Designing a nanobody against demethylrebeccamycin-D-glucose O-methyltransferase

The site on this Eubacteriales methyltransferase posed a mixed chemical problem: a small hydrophobic patch lay among lysines, acidic side chains and exposed backbone. A binder had to cover the patch while satisfying the polar groups around it. All structures and outcomes here were computed, with effects judged by comparing modelled interfaces, and none was measured.

Target sequence: MKYRKLVENAKKPNGFWGKMMIKAMNKGHSSLTSWGLEHMNIERTATVLDIGCGGGKTVDRLCSIVANGKVYGIDYSELSVKSSEKLNSKNILCNKAKILQASVSDMPFDDNTFDNITAVETYYFWPDKENDVKEVFRVLKKGGTVMLLFEMLRTDDDPFKWEKVENMLNIKSVTPQEIRAVLESAGFQNINTYTKEGTTWLCATAQKPKDDEN

Starting nanobody: QVKLEESGGGLVQAGGSLRLSCAASERIDKIYLMAWFRQAPGAEREFVAVIYWRTGVTYYADSVKGRFTISRDNAKVTVYLQMNNLKREDTAVYFCAVKLNDYYGDNEDNVDYWGQGTQVTVSS

The two are predicted to dock like this:
């Protein structure tokens, strides 16, 4: 998909429309999400959270992976929640999924609830990234894993690659070093970053320590 | 505890219409969704339609899409099922169901409540 059309549309709407535009870019392209999930070990019985679930495609996909588990999706946007509910109605009615309107900054879950957490193309929009990553840490089970997935990798040798998109959407692209630092600061261990040749993709995974290792 | 009061069933000619109602006793902010299911003689209970209470999103089984409409009245905490162009195969007991919304550690899989059912019979 070409960025020019997204740029023109985003100039009209607020940051909400920009978030929807980025998620829409990924709806027809399951390859980014497939690549990200290759770096996760998600058991069939897992309880999983998808942060910034958008139209609900990742939730639906996760429901297939965790055939004997449960998937929660959250999004701040009411429009996204509506879209996800519609797409996932069969999963919801079978108790395989639940969609909630919530902010990543104050998630309506107990400590140590999820085995795995995914966030696909949503980190850019988190209001307080340090606090919000700590909130992710809080709701993740000890030994559980998180994946943050990005289409807009920024490198030191091309630091302005995304400047136009960043200004239009009022967001900041990411480097592997920046993501590692925020994950470390929140207390995560086993932090890995992955890139894919021929793409601008970045995947970061991390693990919440087990009790005895800290 | 949620109590569900269904009404509007009955006997109708093929091609006719009926409107089912289901009133819930629960506060509106606790309801996640309300739905209609049906069970024909000798068959398993099947999904018909759902409405998500907060958002108003609706979803339908393929067999009823375009003929049935689910709607709600927030003030009365009531869900409706408008059934048009009824067919003989729509004959069933229709059940209202509600699923509650629990924001904090929803670990209860069985928060669904069911009505007693109301009979719909479509004659040739």

Numbering runs sequentially along each chain, without an antibody numbering scheme. Substitutions always refer to the binder.

1. N101F replaced a CDR3 asparagine that grazed target K98 and L100. Predicted binding was weaker than for the starting design. The phenylalanine did settle against target L100, so the contacts left the loss unexplained.

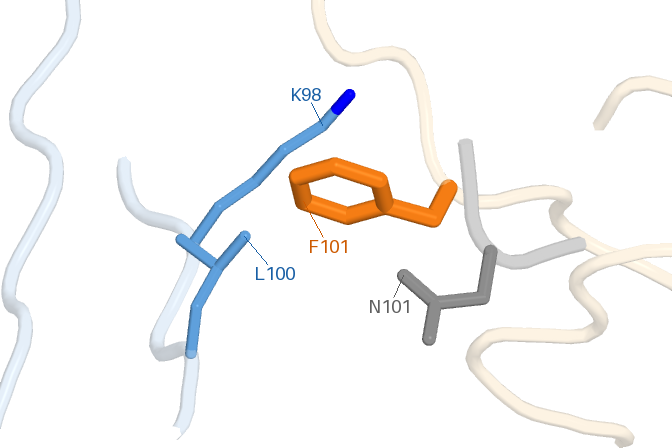
N101F near target K98 and L100, with the old side chain in gray, the new one in orange and target residues in blue. Each close-up shows one of several predicted models, with close polar atoms joined by dashes; some don't hold up in repeat predictions, and the text doesn't count them.

2. Y32F removed the hydroxyl from a CDR1 tyrosine that lay against target I92 and K98 and hydrogen-bonded to the backbone of target I99. The substitution was expected to hurt badly. No reliable pose emerged. Since the ring remained, the hydroxyl's bond to the backbone was probably an anchor.

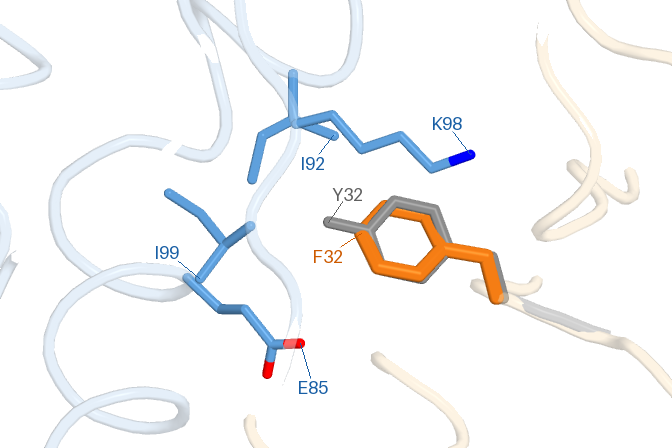
Y32F overlaid on the earlier pose, with target E85, I92, K98 and I99.

3. V57A and D112S were made together. In CDR2, V57 rested on target K82 and K86, while D112 in CDR3 only brushed target N95. Predicted binding fell sharply, and the mutant could not be placed with confidence. This pairing could not show which substitution was responsible.

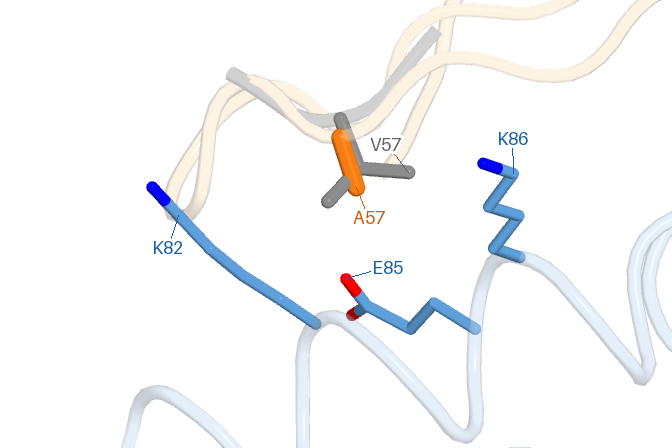
V57A beside target K82, E85 and K86.

4. Y104R exchanged a CDR3 tyrosine that scarcely reached target P108. Predicted binding was stronger, making this the best design so far. The arginine lay near target D110 and T113. Contact was light, but a positive charge plausibly suited that acidic loop better than an underused ring.

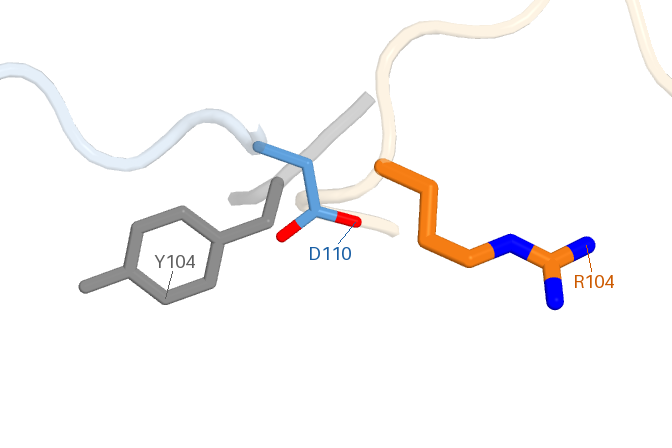
Y104R near target D110, with the old binder overlaid on the new pose.

5. Y52F and G105D were added to the Y104R design. In CDR2, Y52 packed against target E85 and I92 and hydrogen-bonded to target S89; G105 skimmed target T47, Y72 and T113. Predicted binding was about the same, and neither substitution was kept. F52 retained the packing without the hydrogen bond, and D105 found no lasting partner. Binder Y103 left target L100 and P108, while binder Y59 reached target L93 and binder N101 gained a backbone bond to target K98. Gains and losses may have cancelled.

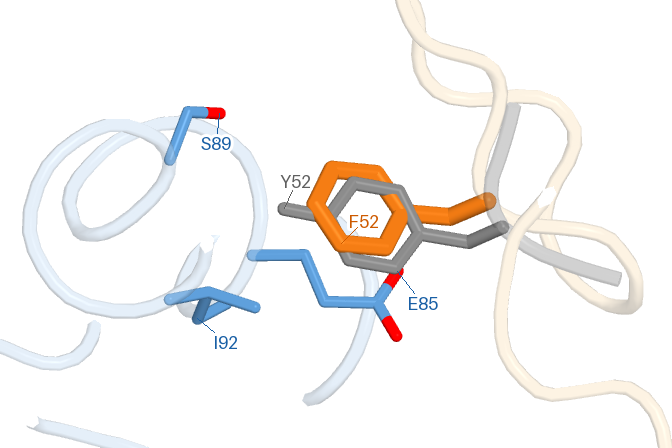
Y52F among target E85, S89 and I92.

6. K99R changed a CDR3 lysine that only lightly touched target I92 and N95 in the best design so far. It was expected to help, and was carried forward with Y104R. The arginine hydrogen-bonded to target N95 and to the backbone of target I92 and L93. Its guanidinium group offered several donors, which probably suited the exposed carbonyls at the helix end.

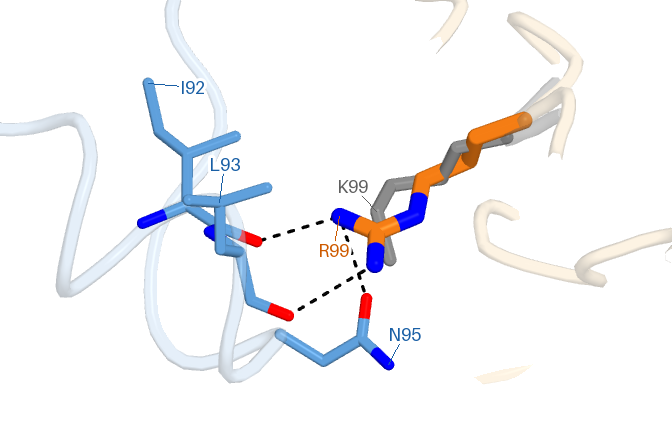
K99R with target I92, L93 and N95.

7. V57D put an acid on the position facing target K82 and K86, and D106F replaced a CDR3 aspartate whose backbone bonded to target Y72. Predicted binding was far weaker, with no dependable pose. Lost valine packing or a bulky ring in place of the aspartate could each have been the cause.

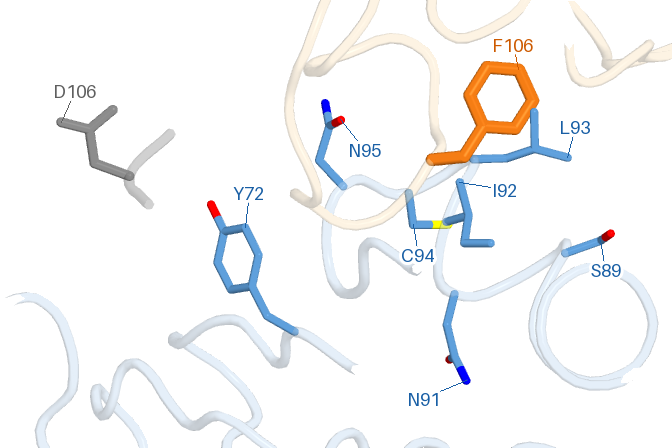
D106F overlaid on the earlier pose, with target Y72, S89 and residues N91 to N95.

8. V57A, now alone, shortened the side chain resting on target K82 and K86. It was expected to make little difference and was not retained. Alanine still met target K82, and binder T55 picked up target V81. The valine thus seemed dispensable, pointing to D112S or the combination in mutant 3, although the background had since changed.

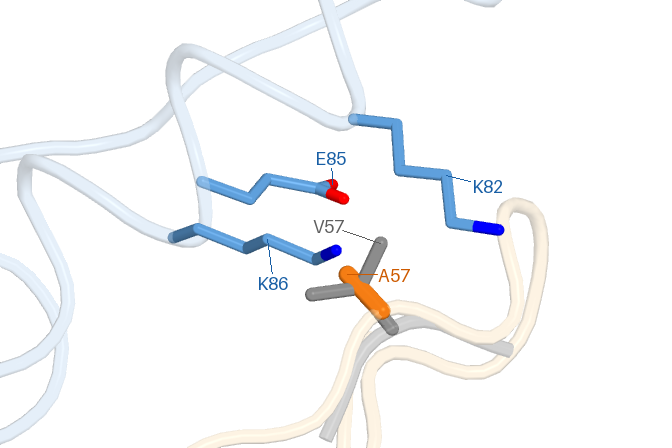
V57A facing target K82, E85 and K86.

9. Y52F, by itself, removed the hydroxyl bonded to target S89 from the ring lying on target E85 and I92. The result was much weaker predicted binding. The ring stayed put and binder R104 packed against target D110, but the S89 bond was gone, as was one from binder N110 to target K70. The hydroxyl apparently mattered here. Mutant 5, which had G105D and lacked K99R, had tolerated its loss, so its value seemed to depend on CDR3.

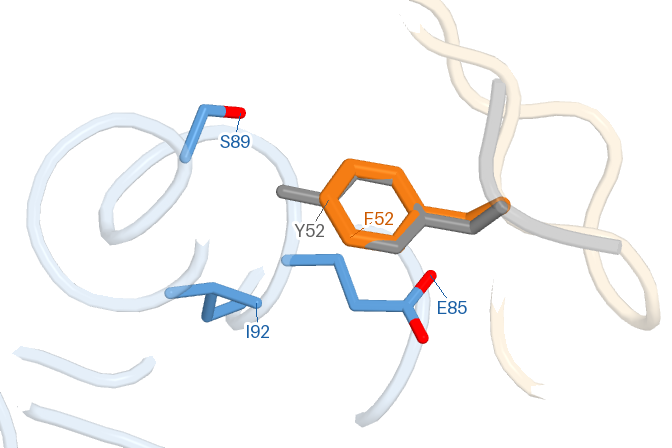
Y52F next to target E85, S89 and I92.

10. D106V placed a branched hydrophobic residue where the aspartate's backbone bonded to target Y72. This was expected to hurt severely, and no convincing pose was found. Valine could in principle make the same backbone bond, so the aspartate probably contributed through loop shape or through its charge near the target's lysines. D106F may likewise have sufficed to undo mutant 7.

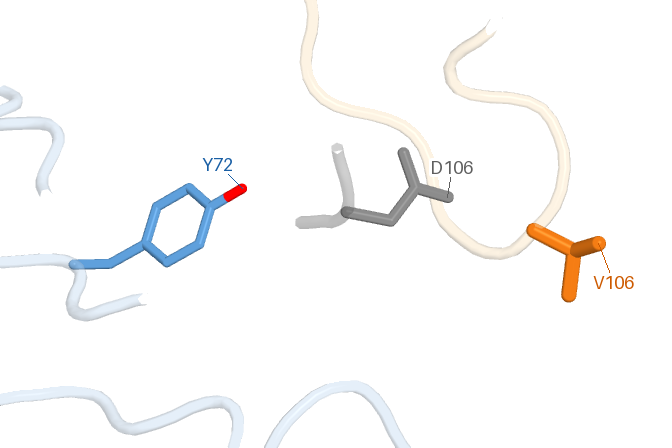
D106V overlaid on the earlier pose, near target Y72.

11. Y32R swapped a flexible cation for the ring that sat on target I92 and K98 and bonded to the backbone of target I99. Predicted binding dropped steeply, leaving the pose uncertain. Arginine could donate hydrogen bonds, but would have brought positive charge toward target K98. Together with Y32F, this suggested a need for a hydroxyl held in place by a ring.

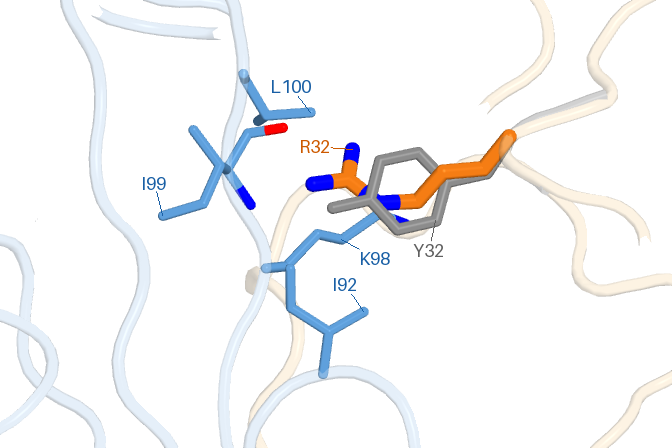
Y32R overlaid on the earlier pose, with target I92, K98, I99 and L100.

12. Y59I replaced a CDR2 tyrosine lying across target S89 and K90. The mutant had weaker predicted binding. Isoleucine met target K86 and S89 but no longer K90, while binder Y103 lost target L100 and binder N110 lost its packing on target N95. The longer, flat ring probably covered this helix face better.

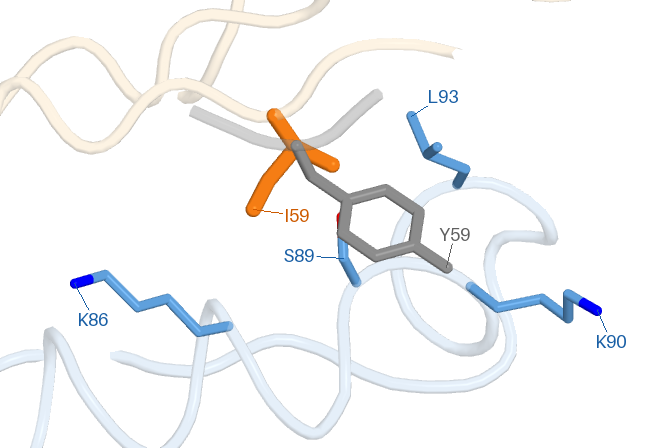
Y59I with target K86, S89, K90 and L93.

13. N110E and D112Y both altered CDR3. Binder N110 hydrogen-bonded to target K70 and touched target N95, whereas D112 had no persistent contact. Predicted binding was stronger, and both joined the best design so far. E110 had no stable partner, but Y112 bonded to the backbone of target L93, which binder R99 released. Binder Y103 moved from target L100 and P108 to Y72, and binder N101 gained a backbone bond to target K98. The tyrosine's reach or the loop's rearrangement may have helped, but neither substitution was tested alone.

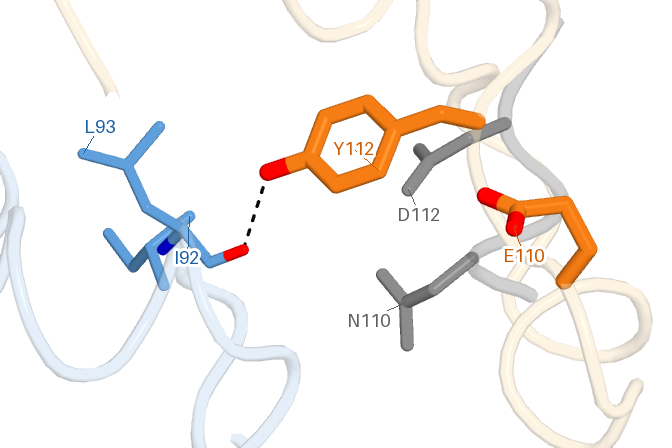
N110E and D112Y with target I92 and L93, the old binder overlaid on the new pose.

14. R99L removed an arginine that bonded to target N95 and the backbone of target I92, but also sat close to the like-charged target K98. The change was expected to hurt greatly. No trustworthy pose remained. Leucine could donate no side-chain hydrogen bonds, and their loss presumably outweighed any relief from repulsion.

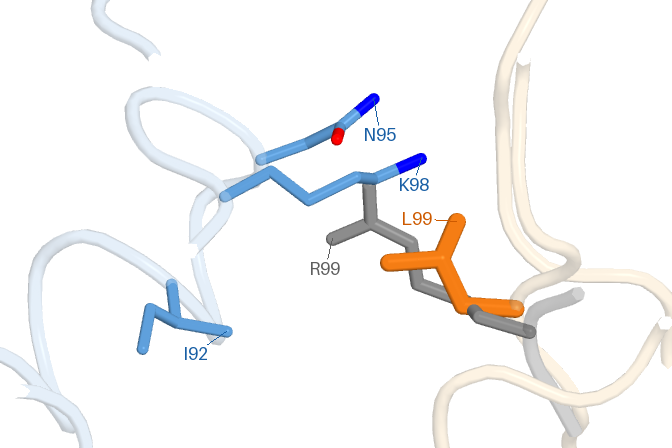
R99L near target I92, N95 and K98.

15. L33V and Y103S shrank two side chains. In CDR1, L33 just reached target I92; in CDR3, Y103 packed against target Y72, F109 and T113 and bonded to both the backbone and side chain of target D110. Predicted binding was far weaker, and the complex could not be modelled confidently. Losing the well-connected tyrosine was the likelier cause, though the two were never separated.

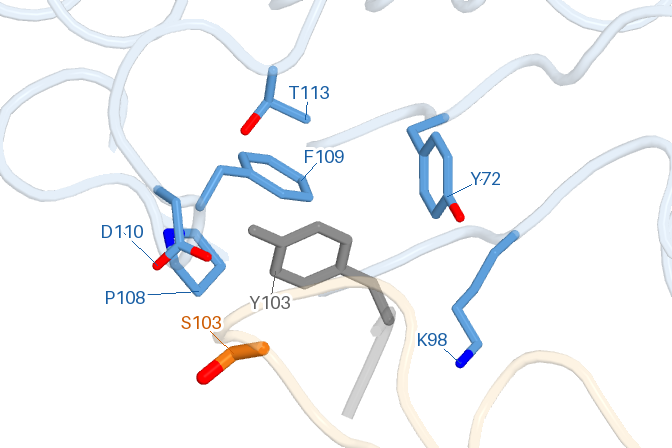
Y103S overlaid on the earlier pose, with target Y72, K98, P108, F109, D110 and T113.

The best design overall was mutant 13, carrying K99R, Y104R, N110E and D112Y. Its interface was modelled confidently, and its predicted binding was far stronger than at the start.

Final nanobody: QVKLEESGGGLVQAGGSLRLSCAASERIDKIYLMAWFRQAPGAEREFVAVIYWRTGVTYYADSVKGRFTISRDNAKVTVYLQMNNLKREDTAVYFCAVRLNDYRGDNEDEVYYWGQGTQVTVSS

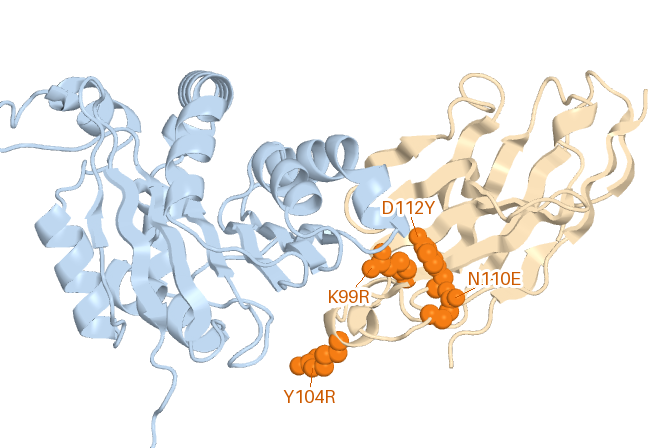
The final complex, with the target in pale blue, the binder in pale orange and side chains that differ from the start as orange spheres.

The predictions favored a binder that paired packing with well-placed hydrogen bonds. Along the target helix, binder F47, V50 and Y59 covered L93, with tyrosine preferred over isoleucine at 59. Binder Y32 and Y52 flanked target I92, their hydroxyls reaching the target I99 backbone and S89. Binder T55 bonded to target E85, and position 57 tolerated alanine.

In CDR3, the predictions favored arginine at 99 for the helix end and target N95, and arginine at 104, which finally formed a salt bridge with target D110. Aspartate was preferred at 106, where it ended up pairing with target K98 and bonding to target Y72. Binder Y103 and Y112 also made useful-looking contacts, though their individual worth remained untested. The changes to avoid were hydrophobic replacements at 99, 101 and 106, any loss of tyrosine at 32, and removal of the hydroxyl at 52 on its own.